Reading an antibody interface with a Pseudomonas rhodanese-like protein

The surface this antibody Fv covers on its target, a rhodanese-like domain-containing protein from Pseudomonas, runs from an early helix through a short loop into a strand, and extends over neighbouring loops. Every complex described here is a computed model, and every binding outcome is a prediction rather than a measurement.

Target: MSERTFIQPNELKALMAHKEMLTIIDVRSPEEFAVGHVEGAINIPADHLQSHASQLAPGGTIVTVCNFGGQRSCGAADLLQASGFADVRPLSGGVKDWQAE

Starting antibody: VH: QVQLVQSGGGVVQPRRSLRLSCAASGFTFSDYNMHWVRQAPGKGLEWVAVIIYDGSYKYYADSVKGRFTVSRDNSKNTLYLQMNSLRAEDTSVYYCARFPGFYNGLRDEERLKATWGQGTLVTVSS VL: QPVLTQPPSASGSPGQRVTISCSGSSSDFGSSYFNWYQQLPGTAPKLLIYSNNYRPSGVPDRFSGSKSGTSASLAISGLQSEDEAVYYCAAKVSPLSAIWVFGGGTKLTVL

A model of the two together, with the target as the first chain:
């Protein structure tokens, strides 16, 4: 039915260059986040995301991030879309590809 | 208090140039993208240009591309619009503006505020 | 040339509810968030609604916004004489663009 749209690292870098209307949510554990993460990301573990949705800035693009762009970040994107955020996309390849450049 | 104070308007002949200034205070100017919006007499608002917070990117409406240049001096908290090859249809009140915006995603009411300058009339007539 | 289309005018009596529409193409605005501005005569525009439905502090709660697809709406309930103004929608063209477009404006008359 609907195609999942990932954001690619180069597209995310372009959005980060504007530093406007962009929220990067790392849905991994705090321990994983502390080891290394996308610059400017905020850490909200996936199992706590629902209770924090109202604290997120309205509008813009939300990027969800996990280690590899797998189930945690995709599930987080689905949860936020269901909560009323219009543009939510997981980062393709996650933190691991981001750090490899 | 967030303020944008404009200067540099006036009457100018077609094909001439004019530079508008917009002085910012009450916020960290270098953290914000800045916009120009114009309004011809009796007409609606038309977005003109944006310059990114550090000056790295500039975008323009098709109607002004190649003729107008937006710039900023973050050390002076000032936004500029250089208008070249002016035409009669460029006659407008020009507003500088800070649009609401955010980065890092948490609600921050200061970043969500919008502020407009008082407007500067530019009249292009022969 | 991306375009946002608004009706040129709208009217209502005090106490009534008025809705102002704004629409654009899905290719230009399908994932866009819409702002709404009020402009009183002789003044700069004032932000009423940010990001489809967010009301900034200081804006009365009788102003509300919504979006369905590429169409946005501003609703004004409990219409008052001071609501007589021109109302503009605005949106960015696509999520990667820093380019904005304003609608043509709707002149609201309070009868």

Numbering is sequential along each chain. Antibody residues are marked heavy-chain or light-chain, and all others belong to the target. Each mutant is compared with the current lead, initially the starting antibody.

Q: Heavy-chain Tyr53, in CDR-H2, rests against target His18 and Lys19. Is the Y53W mutant worth synthesizing for tighter binding?

A: Probably not; predicted binding looks unchanged, and the lead stays. Tryptophan keeps Lys19 and hydrogen-bonds to the Ala17 backbone but gives up His18, apparently an even trade.

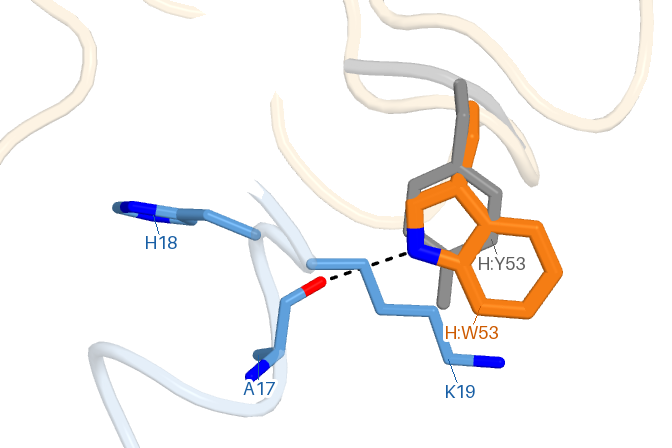
Heavy-chain Y53W beside Ala17, His18 and Lys19, with the old side chain gray, the new one orange and target residues blue. Only one of the repeated predictions is pictured each time, with dashes for its possible hydrogen bonds; a bond that most other predictions lack is treated as absent in the text.

Q: Heavy-chain Gly105, in CDR-H3, shares a backbone hydrogen bond with target Ala57. How does G105I affect affinity?

A: Predicted affinity increases, and this mutant becomes the lead. Isoleucine loses that bond and only grazes Thr23, Ile42 and Ala57. However, heavy-chain Phe102 and Asn104 gain hydrogen bonds to the backbones of target Leu22 and Ile24, respectively. Replacing flexible glycine with a branched residue may settle the loop against the strand.

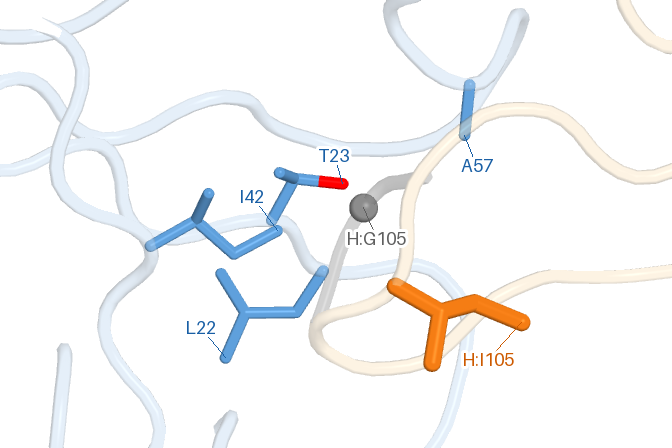
Heavy-chain G105I with target Leu22, Thr23, Ile42 and Ala57.

Q: Light-chain Ala98, in CDR-L3, touches target His18. If the current lead acquires A98I, which way does binding move?

A: Upward, the models predict, so the change joins the lead. Isoleucine reaches both His18 and Glu20, and light-chain Leu96 now meets target Arg89. The larger aliphatic group probably fills space that alanine leaves open.

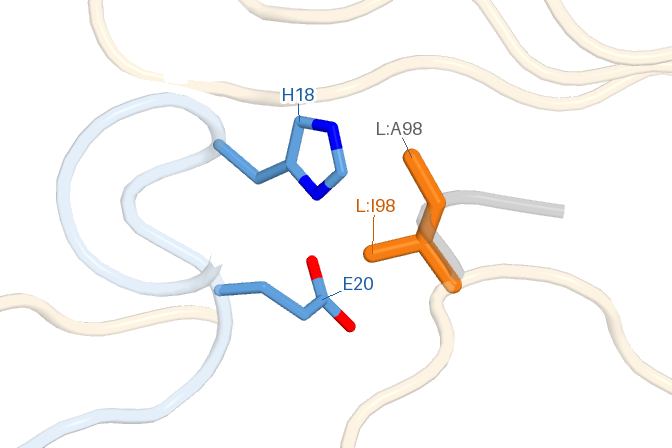
Light-chain A98I with target His18 and Glu20.

Q: Light-chain Leu96, in CDR-L3, lies against target Glu11, Leu15 and Arg89. Would L96I be a gain or a loss?

A: Neither is predicted, and leucine stays. Isoleucine holds Glu11 and Leu15 but loses Arg89, while light-chain Tyr54 gains a hydrogen bond to the target Gly84 backbone. The two isomers seem to cover this patch about equally well.

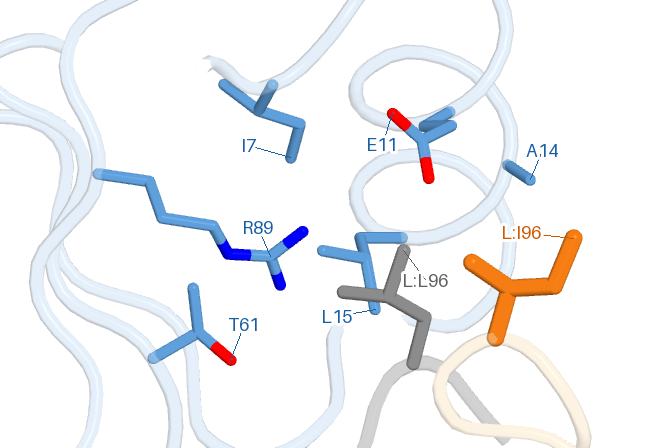
Light-chain L96I with target Glu11, Leu15 and Arg89.

Q: Heavy-chain Phe102, in CDR-H3, nestles among target Met21, Leu22, Ala57 and Gly59, pairing its backbone with the first two. Is F102L an improvement over the current lead?

A: No, it is a large predicted step backward. The backbone bonds survive, but leucine's side chain meets only Ala57. The broad ring is probably needed to span these two stretches of the target.

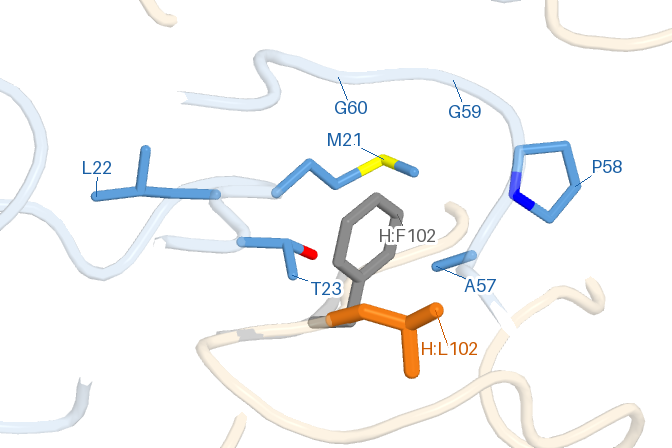
Heavy-chain F102L with target Met21, Leu22, Ala57 and Gly59.

Q: Heavy-chain Arg107, in CDR-H3, leans on target Pro58 and shares a backbone hydrogen bond with Gln55. Is the effect of R107Y on affinity positive, negative or null?

A: Negative, by prediction. Tyrosine keeps both contacts and adds Ala57, yet heavy-chain Ile52 and Tyr53 lose touch with target His18. Those distant losses may outweigh the local gain.

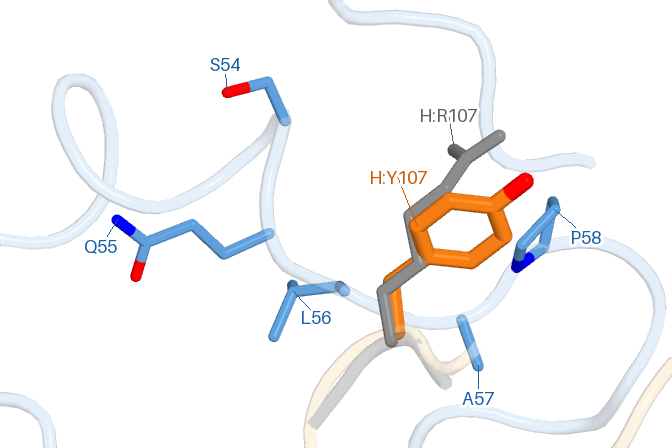
Heavy-chain R107Y with target Gln55, Ala57 and Pro58.

Q: Heavy-chain Tyr57, in CDR-H2, touches target His18, and light-chain Lys92, in CDR-L3, forms a salt bridge with target Glu20. Is a mutant combining heavy-chain Y57T and light-chain K92M worth making?

A: No, it is expected to bind far worse. Threonine hardly reaches His18, and methionine touches Glu20 without balancing its charge. The lost salt bridge is a plausible cause, but the two changes cannot be judged separately.

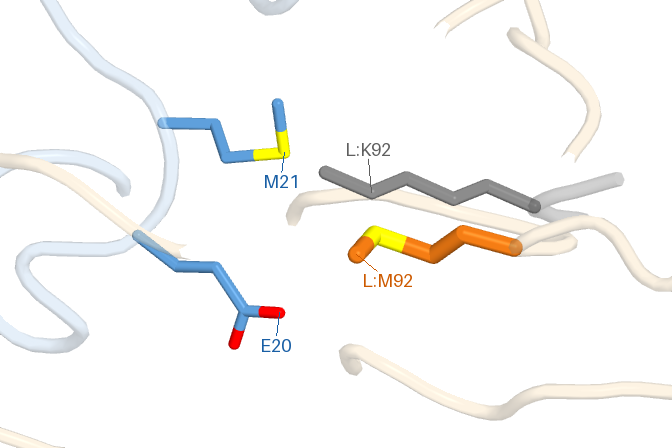
Light-chain K92M with target Glu20 and Met21.

Q: Light-chain Tyr50, a framework residue, sits against target Pro58. What does Y50R do to affinity?

A: Computed affinity decreases sharply. Arginine finds no stable partner, and the antibody shifts on the target, losing some contacts with His18 and Gly59. Aromatic rings pair well with proline, so this tyrosine may help position the whole Fv.

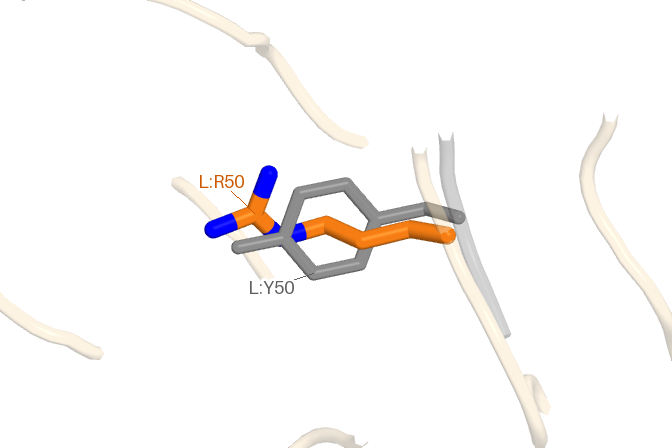
Light-chain Y50R, with the previous antibody overlaid on the new pose.

Q: Heavy-chain Asn104, in CDR-H3, hydrogen-bonds to the backbones of target Leu22, Ile24 and Gly40, and fits against the latter two. If the lead acquires N104A, where does binding go?

A: Steeply downward, as predicted here. The mutant cannot be placed reliably on the target, so its contacts are unknown. Alanine lacks the amide that probably fastens the loop to the target backbone.

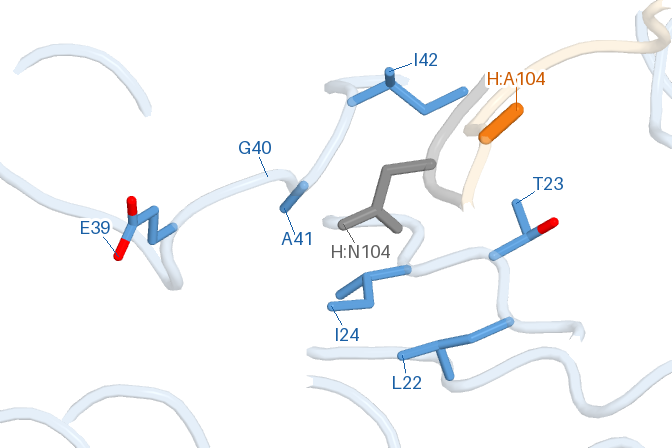
Heavy-chain N104A with target Leu22, Ile24 and Gly40.

Q: The lead retains heavy-chain Arg107, which contacts target Gln55 and Pro58. Would R107Q be a gain or a loss?

A: A large predicted loss. Glutamine keeps the backbone bond but lies against Gln55 instead of Pro58, and light-chain Tyr33 lets go of target Gly59 and Gly60. Tyrosine here keeps Pro58 and costs less, suggesting that covering the proline matters, along with arginine's length or charge.

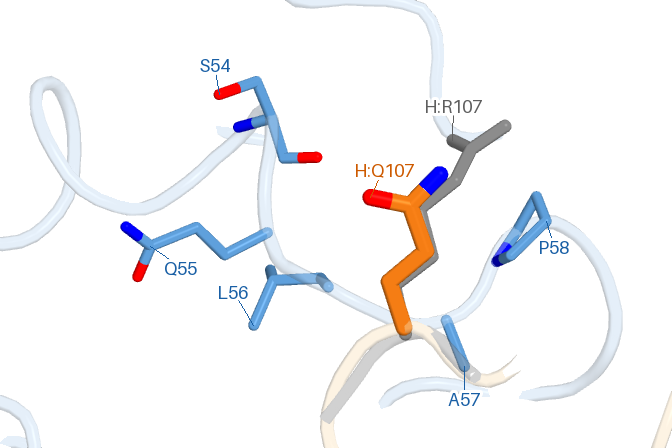
Heavy-chain R107Q with target Gln55 and Pro58.

Q: Light-chain Ile98 contacts target His18 and Glu20. Does I98R improve on the current lead?

A: No, modelled binding is far weaker. Arginine touches and hydrogen-bonds to His18 but forms no salt bridge with Glu20, and light-chain Leu96 loses target Arg89. The site appears to prefer compact nonpolar bulk, despite the nearby acid.

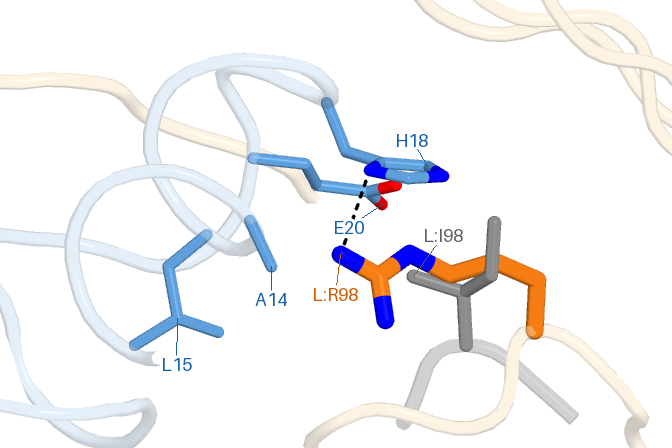
Light-chain I98R with target His18 and Glu20.

Q: Heavy-chain Tyr103, in CDR-H3, lies across target Met16, Lys19 and Leu22. Is the effect of Y103H positive, negative or null?

A: The predicted effect is strongly negative. Histidine keeps Lys19 and Leu22 but misses Met16, and heavy-chain Phe102 loses its backbone bond with target Leu22. A smaller, more polar ring likely fills this largely hydrophobic site poorly.

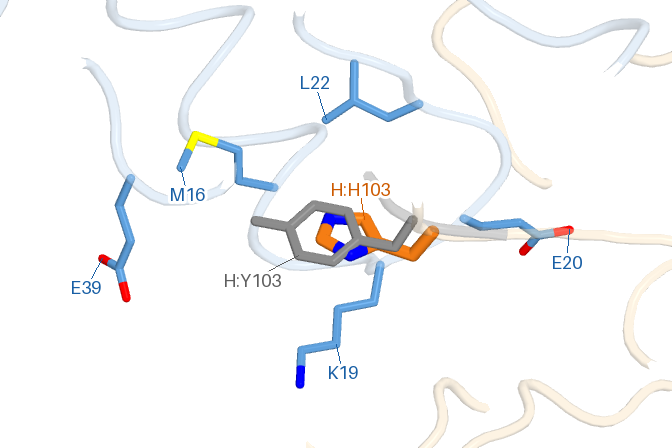
Heavy-chain Y103H with target Met16, Lys19 and Leu22.

Q: Heavy-chain Gly101, in CDR-H3, just brushes target Met21. Is G101E worth synthesizing?

A: No, predicted binding is much worse. Glutamate only skims Lys19 and Met21, and light-chain Leu96 loses target Arg89. These contacts explain little; the loop may need glycine's small size or backbone freedom.

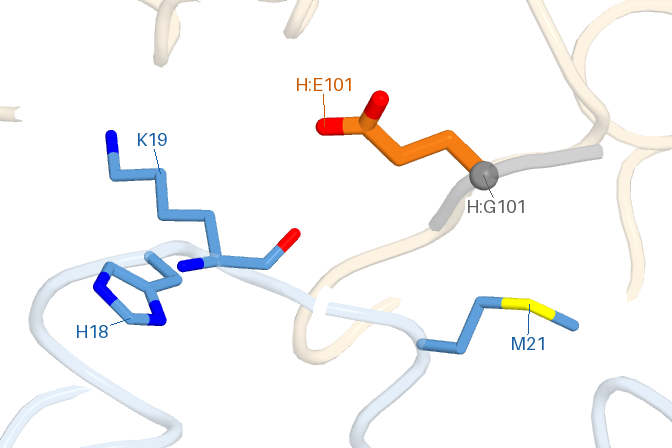
Heavy-chain G101E with target His18, Lys19 and Met21.

Q: Heavy-chain Ile105 lightly touches target Thr23, Ile42 and Ala57. How does I105H affect affinity?

A: Predicted affinity falls a long way. Histidine makes the same faint contacts, so they do not account for the drop. Isoleucine may support a loop shape that neither glycine nor histidine holds as well.

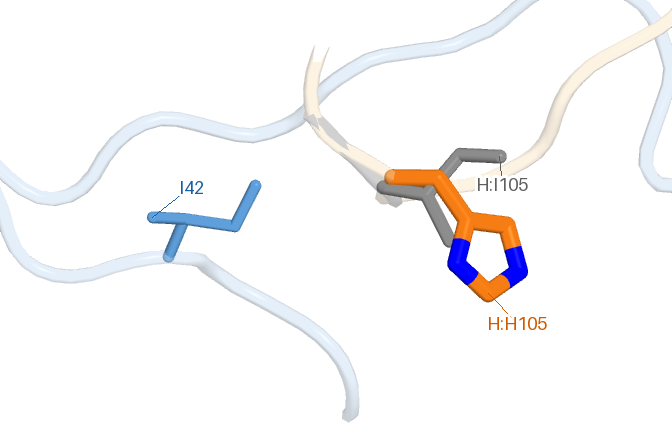
Heavy-chain I105H with target Ile42.

Q: Suppose heavy-chain Tyr103, lying on target Met16, Lys19 and Leu22, undergoes Y103G. Which way does binding move?

A: Far downward in the prediction, with no dependable bound arrangement. Glycine removes the ring and probably loosens the loop. Together with the histidine mutant, this suggests a need for a large aromatic side chain.

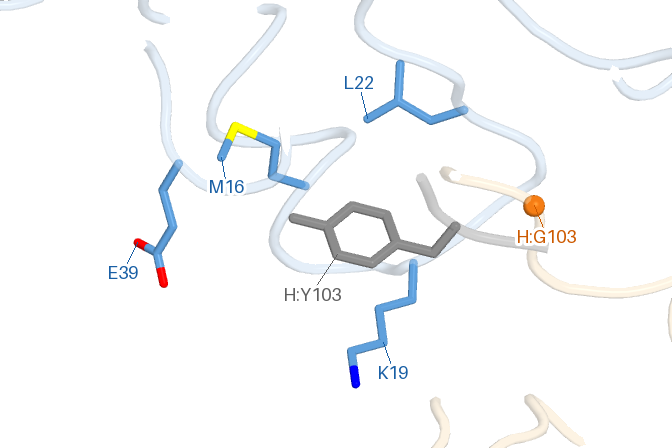
Heavy-chain Y103G with target Met16, Lys19 and Leu22.

Q: Light-chain Asn52, in CDR-L2, grazes target Ala86, while light-chain Leu96 touches target Glu11, Leu15 and Arg89. Would N52E and L96Y together be a gain or a loss?

A: A predicted gain, and both changes enter the lead. Glutamate makes no lasting contact, while tyrosine keeps Glu11 and Leu15 and hydrogen-bonds to Arg89. A ring with a polar tip plausibly suits this mixed patch, but neither change is tested alone, so neither can take the credit.

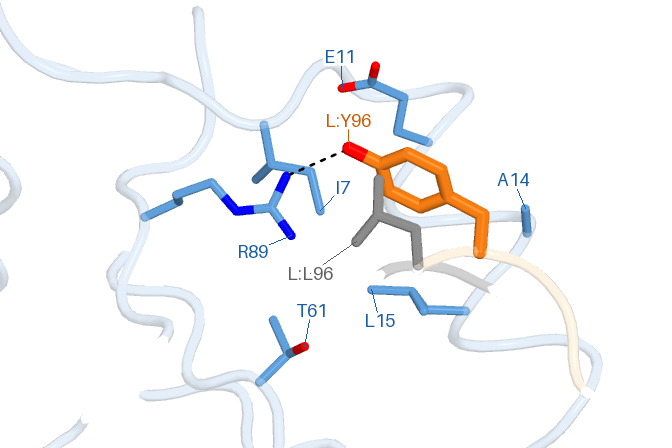
Light-chain L96Y with target Glu11, Leu15 and Arg89.

The best design overall carries heavy-chain G105I and light-chain N52E, L96Y and A98I. It is predicted to bind far better than the starting antibody, through a confidently modelled interface.

Final antibody: VH: QVQLVQSGGGVVQPRRSLRLSCAASGFTFSDYNMHWVRQAPGKGLEWVAVIIYDGSYKYYADSVKGRFTVSRDNSKNTLYLQMNSLRAEDTSVYYCARFPGFYNILRDEERLKATWGQGTLVTVSS VL: QPVLTQPPSASGSPGQRVTISCSGSSSDFGSSYFNWYQQLPGTAPKLLIYSENYRPSGVPDRFSGSKSGTSASLAISGLQSEDEAVYYCAAKVSPYSIIWVFGGGTKLTVL

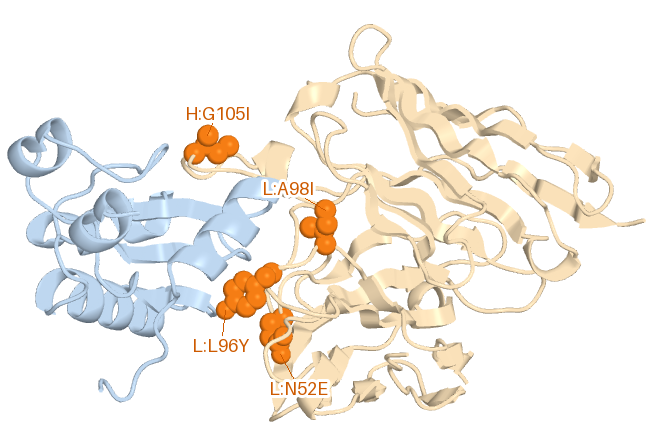
The final complex, with the target pale blue, the antibody pale orange and side chains that differ from the start as orange spheres.

Against this target, the predictions favor a CDR-H3 that pairs its backbone with Met21 and Leu22. Its core is heavy-chain Phe102 and Tyr103, whose large rings cover nonpolar surface, and heavy-chain Asn104, whose amide engages target backbone. Around that core they favor glycine at heavy-chain 101, branched isoleucine at 105 and arginine at 107.

On the light-chain side, they favor tyrosine at 50 near target Pro58 and isoleucine at 98 beside target His18. Light-chain Lys92, Glu52 and Tyr96 and heavy-chain Tyr57 have support only from paired changes. Heavy-chain 53 and light-chain 96 tolerate similar side chains. The predictions argue against shrinking the central rings, removing the amide, or placing a charge at heavy-chain 101 or light-chain 50 or 98, even where an opposite charge lies close by.